Target, elongation factor P from Granulibacter bethesdensis: MKQQANLIRAGQVIEHDGRRWTVLKQQIITPGKGGAFIQVEMRDLKTGNKTNERWRTADTVERLMTEEKDYTYSYTDGDNLVLMDPETFEQALIPAEILGDAVAFLQDNMQVTVDLVEGDPVAIHLPAQVTLEIVEADPVVKGQTASSSYKPAKLSNGVRVMVPPFIEAGERIVVRTEDSTYVERAK

Starting design, a 66-residue minibinder: SRALIRRLFYEYLSLVNEALRRLPDRAGIMAMTHRNAQEWGRARGNPAEVIRLIREKMGVLRRLLQ

Here is the predicted structure of the unmutated complex.
Amino acid sequence: MKQQANLIRAGQVIEHDGRRWTVLKQQIITPGKGGAFIQVEMRDLKTGNKTNERWRTADTVERLMTEEKDYTYSYTDGDNLVLMDPETFEQALIPAEILGDAVAFLQDNMQVTVDLVEGDPVAIHLPAQVTLEIVEADPVVKGQTASSSYKPAKLSNGVRVMVPPFIEAGERIVVRTEDSTYVERAK
Amino acid sequence: SRALIRRLFYEYLSLVNEALRRLPDRAGIMAMTHRNAQEWGRARGNPAEVIRLIREKMGVLRRLLQ
């Protein structure tokens, strides 16, 4: 879809120089003389590399169609996630590499959201927080004042997390999926 | 009827995951789920047939898990 450059906004996906870019931020510059231009910071969808580009405000850019689609996670088949559409019951096979190390947080029947650019999956969003059991952690020593330092623990999915010293093996905790950090004890 | 289909669908997925955990033939289970999805995809638009298919496929999984 053709779009004037002055309409570029963060979150849009554009095609430029044979590559697909996610717009991170933009700024319109109006110099004292000459025409206005828009300066855009954007990230290559394939490589993650950032670049800065500029256009005159009236230039045209190619904006790509984007959508988000909800799926239910079923299982992982080698290098692919097998997702199920909860409305049509169709399977979608999506490369696990798109999710990366966060695949460890997938749970049976978890709802996930897939970002599509012109029908191609480009990102998978997990719930921001998940609850997991601690399977390994140093025990709490009775009578010892705990330091403020966090200690390493191992979750039921194998992910290592730093937790407060009062956390014990067998407890359930809430973890942030984005960066694998402790949030709180589970209720 | 849509709430019923959704409930059956999640029960089916739970049985698939149990089968993948307990049974040795993961490749066979995965191939079965692919075929099952094609069958009810073809029956989309006929809720009664989708219900029948999901229940039939759940029955197959339950027998395998016995």

The site spans the target's strand residues T72, S74 to D77, M84, D85, F89, Q91, N109 and Q111, and its loop residues P86 to T88 and D108. The binder meets it mainly with the first two of its three helices. Target F89 lies against binder I5, F9, W40 and V50, and target Y75 against binder V16, L20, M30 and T33. Hydrogen bonds and salt bridges surround these aromatic patches.

All structures here are generated by a model, and all effects on binding are predicted from them, not measured. Each design changes the parent, the best binder so far.

## Design 1: M58S

M58S is predicted to bind better than the starting design. Position 58 lies in helix 3, and neither methionine nor serine makes a steady contact with the target. The contacts do not explain the gain, though the small polar side chain might affect how the helices settle together. This design becomes the parent.

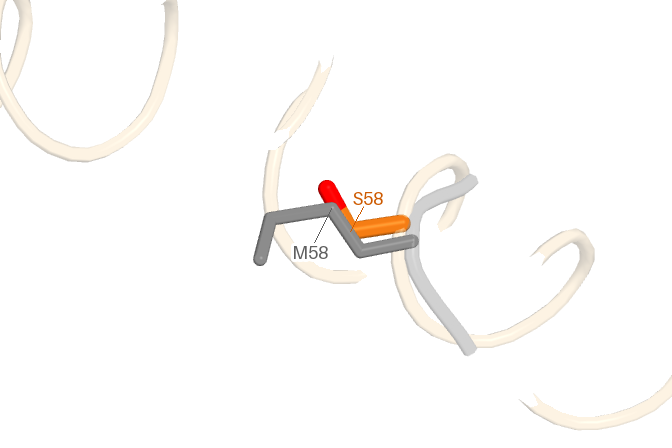
M58S, with no target residue near enough to draw; close-ups show the old side chain in gray, the new in orange and any target residues in blue. In every panel, a dashed line is a polar contact in that particular model; some don't hold up in repeat predictions, and the text doesn't count them.

## Design 2: S14G/R26L/H34Y

With S14G/R26L/H34Y, the binder is far less likely to bind, by the model. In the parent, S14 in helix 1 hydrogen-bonds to target N109, while R26 and H34 in helix 2 bond to the backbone of target T76 and to target Q91. The variant has no reliable placement. Glycine and leucine cannot form side-chain hydrogen bonds, and tyrosine reaches farther than histidine, so any of the changes could be responsible. The parent stays.

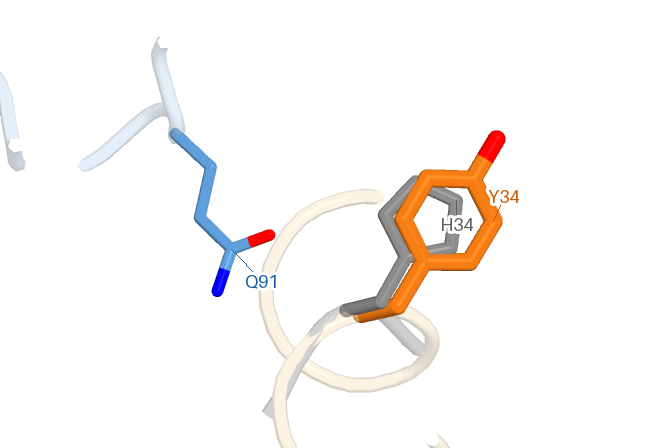
H34Y near target Q91, with the variant laid onto the parent's pose.

## Design 3: I5L/R6L/F9Y

I5L/R6L/F9Y is predicted to bind much worse. All three changes are in helix 1, where I5 rests on target F89, F9 on target M84 and F89, and R6 only grazes target P86, E87 and Q111. The model cannot dock the variant with confidence. A tyrosine hydroxyl may fit poorly in this nonpolar patch, but the reshaped side chain at 5 and the lost charge at 6 are also candidates. None is kept.

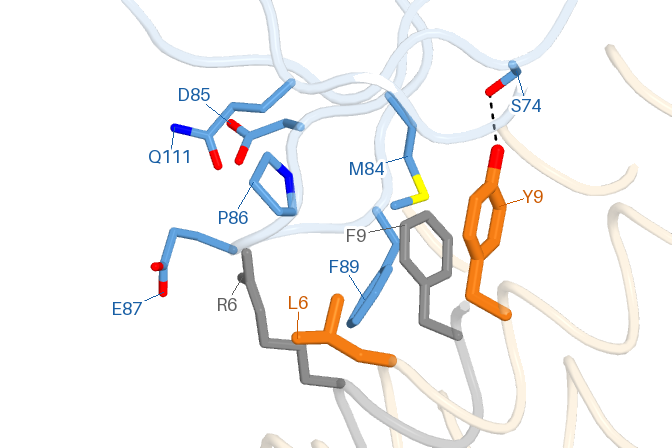
F9Y and R6L among target S74, M84, D85, P86, E87, F89 and Q111.

## Design 4: R2Q/R21A/V50A

R2Q/R21A/V50A is predicted to be tolerated, coming out about level with the parent. In helix 1, the salt bridge from R2 to target E87 becomes a glutamine hydrogen bond, and the bridge from R21 to target D108 disappears. In helix 3, A50 only brushes target F89, but binder I54 now packs against that ring.

The salt bridges appear dispensable in this combination, perhaps because water competes for exposed charges, and I54 may make up for the smaller residue at 50. With no clear gain, the parent is retained.

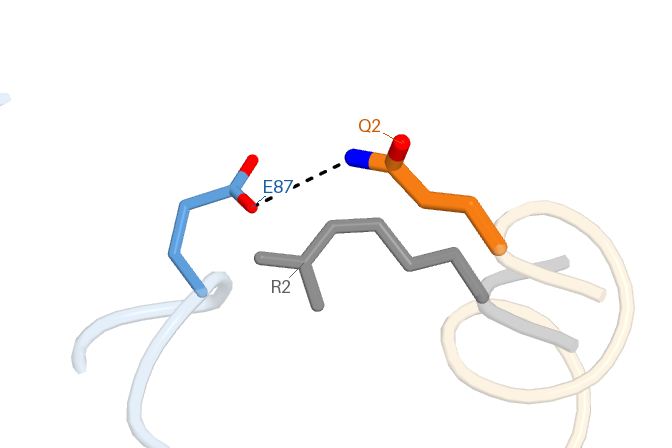
R2Q beside target E87.

## Design 5: R21Y/M30L/T33S

By the score, R21Y/M30L/T33S is far inferior to the parent. There, M30 and T33 in helix 2 both lie against target Y75, with M30 also touching target D77 and T33 hydrogen-bonding to target Y75 and Q91. No dependable pose emerges for the variant.

Design 4 gives up the R21 salt bridge without evident cost, which points toward the added tyrosine bulk or disturbed packing on target Y75. Serine lacks threonine's methyl group, and leucine branches where methionine does not. The effects cannot be separated, and the set is dropped.

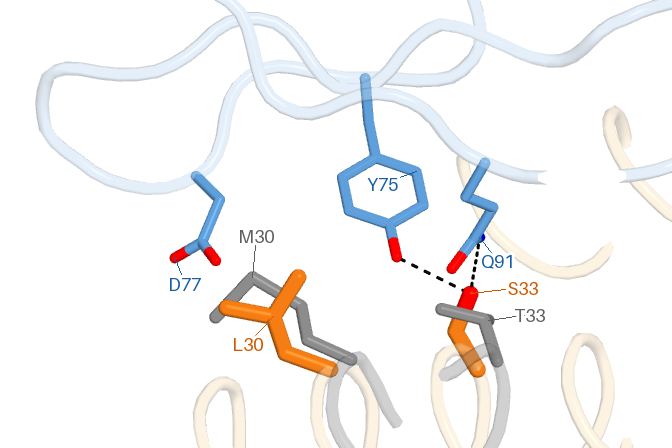
T33S and M30L beside target Y75, D77 and Q91.

## Design 6: L13M

L13M is predicted to bind worse. L13, in the middle of helix 1, packs against target T72. Methionine keeps that contact and extends to target S74 and M84, so touching more of the target is not enough. The longer, more flexible chain may cost more to hold in place or fit less snugly. Leucine stays.

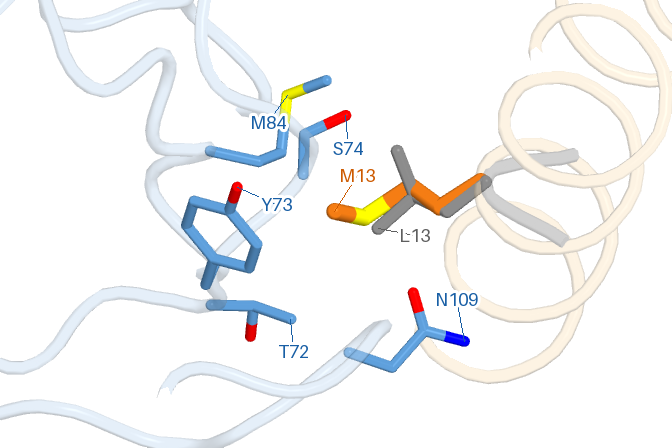
L13M among target T72, Y73, S74, M84 and N109.

## Design 7: F9H/V16P/R26H

The model makes F9H/V16P/R26H much less likely to bind. The parent uses F9 to cover target M84 and F89, V16 to cover target Y75, and R26 to reach the backbone of target T76. The variant's position is uncertain, and each change has a plausible cost. Histidine is more polar than phenylalanine and shorter than arginine, and proline interrupts the backbone hydrogen bonding of helix 1. The parent is unchanged.

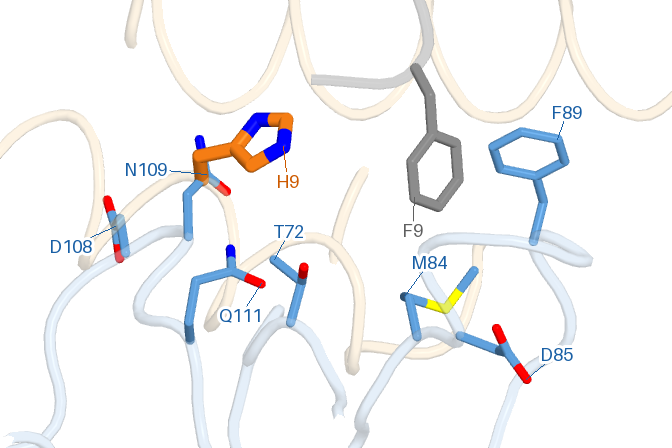
F9H, laid onto the parent's pose, with target T72, M84, D85, F89, D108, N109 and Q111.

## Design 8: T33N

T33N is predicted to be strongly damaging. Asparagine still hydrogen-bonds to target Y75, but loses threonine's packing against that ring and its bond to target Q91. A new bond from binder N17 to the backbone of target S74 does not compensate. The position seems to need threonine's compact pairing of a hydroxyl with a methyl group, so T33 is kept.

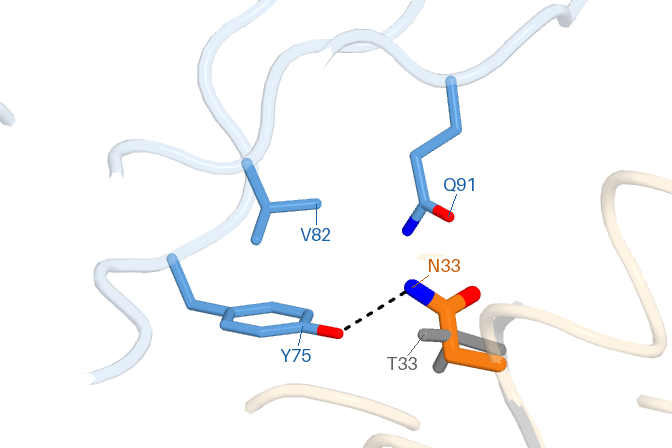
T33N beside target Y75, V82 and Q91.

## Design 9: M30E

For M30E, predicted binding is far worse. Methionine lies across target Y75 and D77, whereas the glutamate variant yields no trustworthy complex. A likely reason is that it removes nonpolar cover from the tyrosine and puts a negative charge next to an aspartate. The change is discarded.

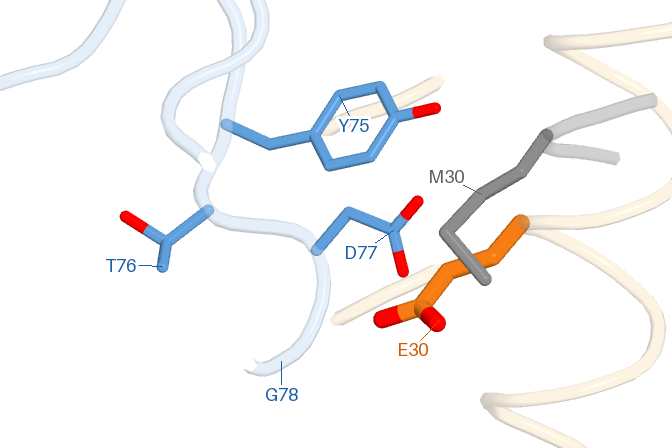
M30E beside target Y75, T76, D77 and G78.

## Design 10: F9W/N17W/W40T

F9W/N17W/W40T is greatly inferior by the score. In the parent, F9 and W40 pack on target F89 from helices 1 and 2, W40 also bonds to that residue's backbone, and N17 rests against target D108. The model finds no convincing arrangement for the variant. Tryptophans at 9 and 17 may crowd the interface, while threonine at 40 may leave target F89 partly uncovered. None carries forward.

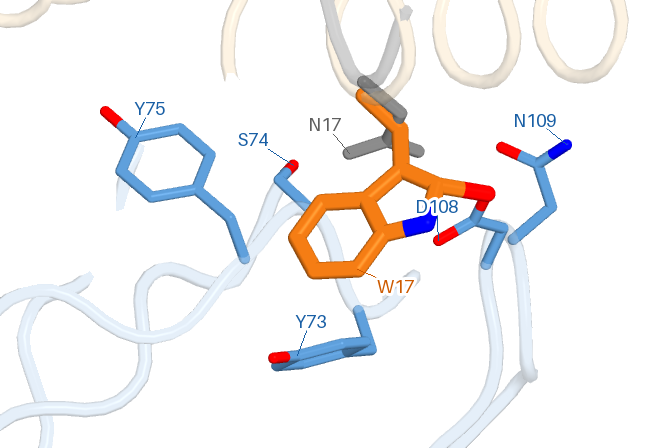
N17W among target Y73, S74, Y75, D108 and N109.

## Design 11: Y10W/L13V/A37V

Y10W/L13V/A37V leaves the binder far less likely to bind, by the model. The parent's Y10 hydrogen-bonds to target T72 and packs against it and target N109. Binder L13 also touches target T72, and A37 in helix 2 sits against target Q91. The variant cannot be placed reliably. Extra bulk at 10 or 37 could hold the surfaces apart, and a shorter residue at 13 could leave a gap. The parent stands.

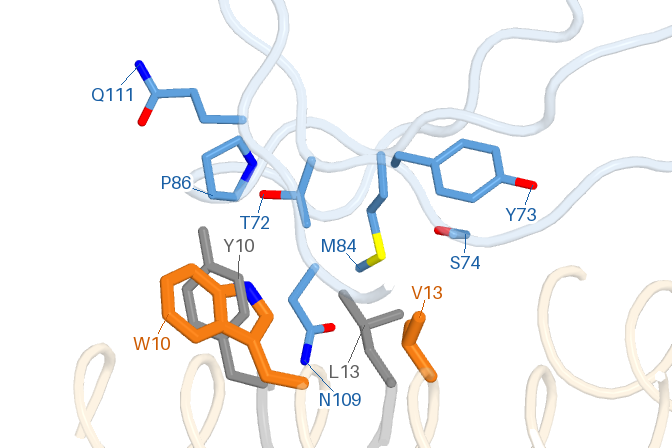
Y10W and L13V among target T72, Y73, S74, M84, P86, N109 and Q111.

## Design 12: L13I

L13I is predicted to bind much worse. Leucine's contact with target T72 gives way to a complex the model cannot define with confidence. The two residues are equal in size and similarly nonpolar, so shape is the probable cause. Isoleucine branches next to the backbone, as valine does in design 11, which shifts its bulk and suits a helix less well. L13 remains.

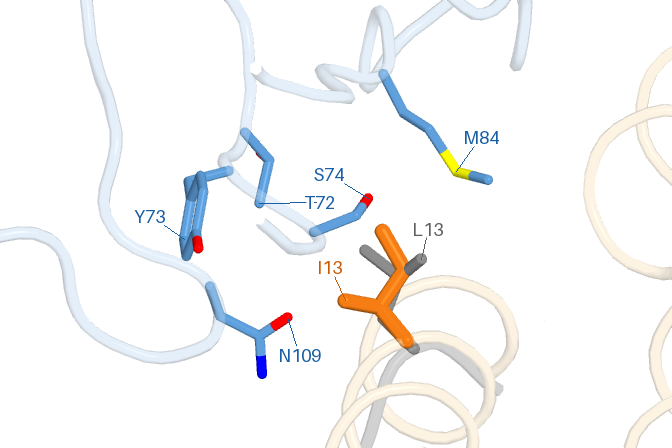
L13I among target T72, Y73, S74, M84 and N109.

## Design 13: W40K

The predicted effect of W40K is severely damaging. W40 packs against target F89 and donates a hydrogen bond to its backbone, while the lysine variant has no secure pose. Lysine can also donate hydrogen bonds, but it is charged and lacks a flat ring, which suggests that aromatic packing matters here. It is not adopted.

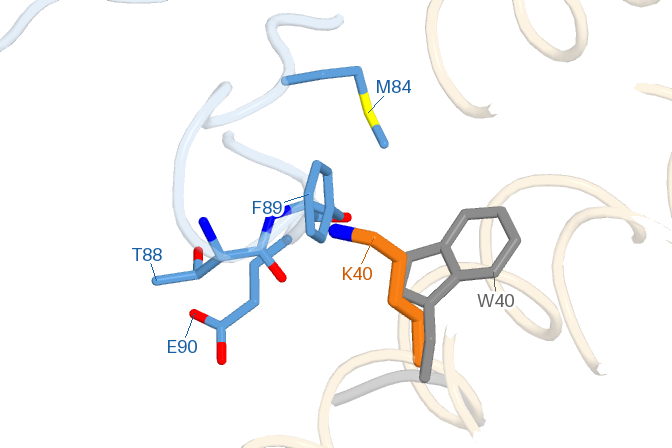
W40K, laid onto the parent's pose, with target M84, T88, F89 and E90.

## Design 14: Y10F/M30I/W40F

Y10F/M30I/W40F is superior to the parent by the score. F10 loses the tyrosine's hydrogen bond to target T72 and its packing contacts, and instead shows a backbone hydrogen bond with target N109. I30 keeps the packing on target Y75 and D77. F40 still covers target F89, without tryptophan's bond to the backbone.

Elsewhere, binder R6 and F9 gain packing on target P86, and binder L13 on target M84, while binder R44 loses its salt bridge to target E90. Smaller nonpolar side chains may let helix 1 sit closer, though no single change can be credited. All three enter the new parent.

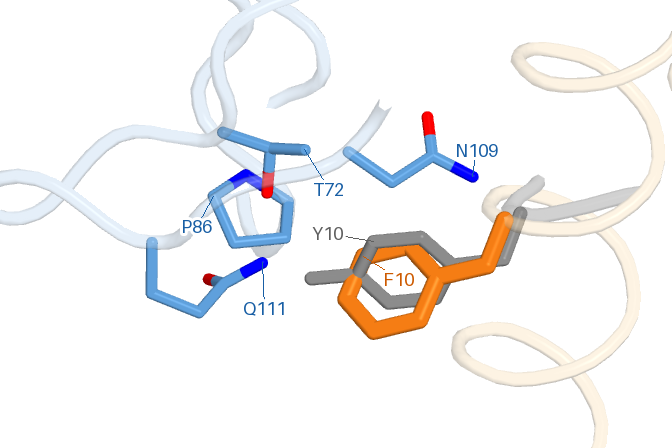
Y10F among target T72, P86, N109 and Q111.

## Design 15: L13M

On the new parent, L13M is again predicted to bind worse. Leucine now touches both target T72 and M84, and methionine adds target S74. As in design 6, the wider reach does not help, consistent with a preference for leucine's shape. The parent is kept.

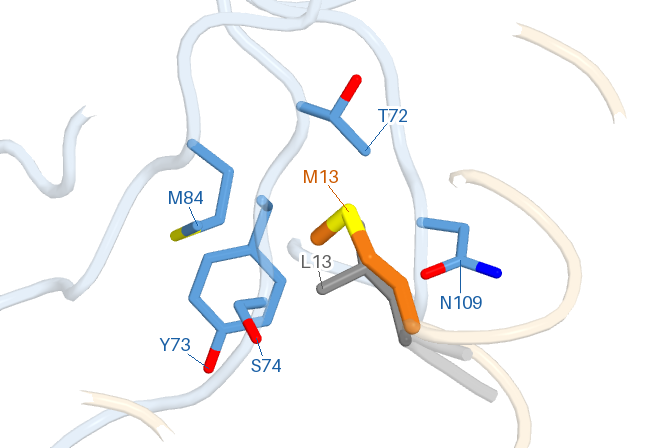
L13M on the new parent, among target T72, Y73, S74, M84 and N109.

## The final design and what the target favors

The best is design 14, which carries Y10F/M30I/W40F/M58S. Its modelled interface is confident, and it is predicted to bind far better than the starting design.

Final sequence: SRALIRRLFFEYLSLVNEALRRLPDRAGIIAMTHRNAQEFGRARGNPAEVIRLIREKSGVLRRLLQ

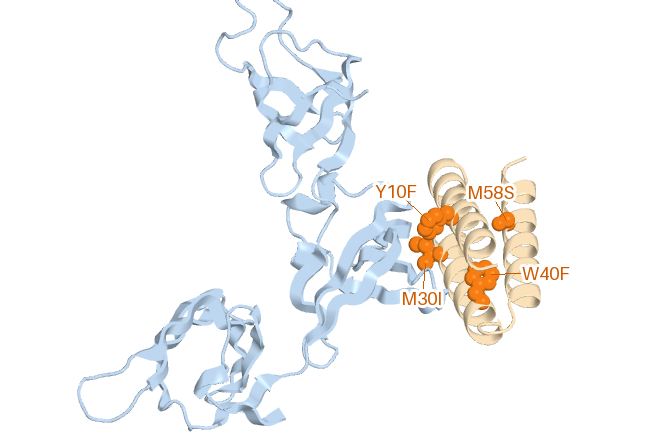
The final complex, with the target in pale blue, the binder in pale orange and side chains that differ from the start as orange spheres.

The predictions favor close nonpolar cover of the target's two aromatic patches. Around target F89, binder I5, F9, F40 and V50 supply it, with F9 extending to target M84 and P86. Position 40 suits an aromatic ring, and the tryptophan hydrogen bond appears optional. Around target Y75, the cover comes from binder V16, L20, a nonpolar residue at 30 and threonine at 33. Between the patches, leucine is favored at binder position 13, against target T72 and M84. Phenylalanine at 10 and serine at 58 belong to the best design, though only the serine is tested alone.

Binder S14, R26 and H34 keep their hydrogen bonds to target N109, T76 and Q91, but their individual worth is unresolved. The salt bridges from binder R2 and R21 look less important.

The clearest changes to avoid, by the model, are glutamate at 30, asparagine at 33, lysine at 40, and isoleucine or methionine at 13. Every combination that replaces F9 also fares badly, so keeping it is the cautious choice. Overall, the predictions reward a well-fitted shape more than added reach.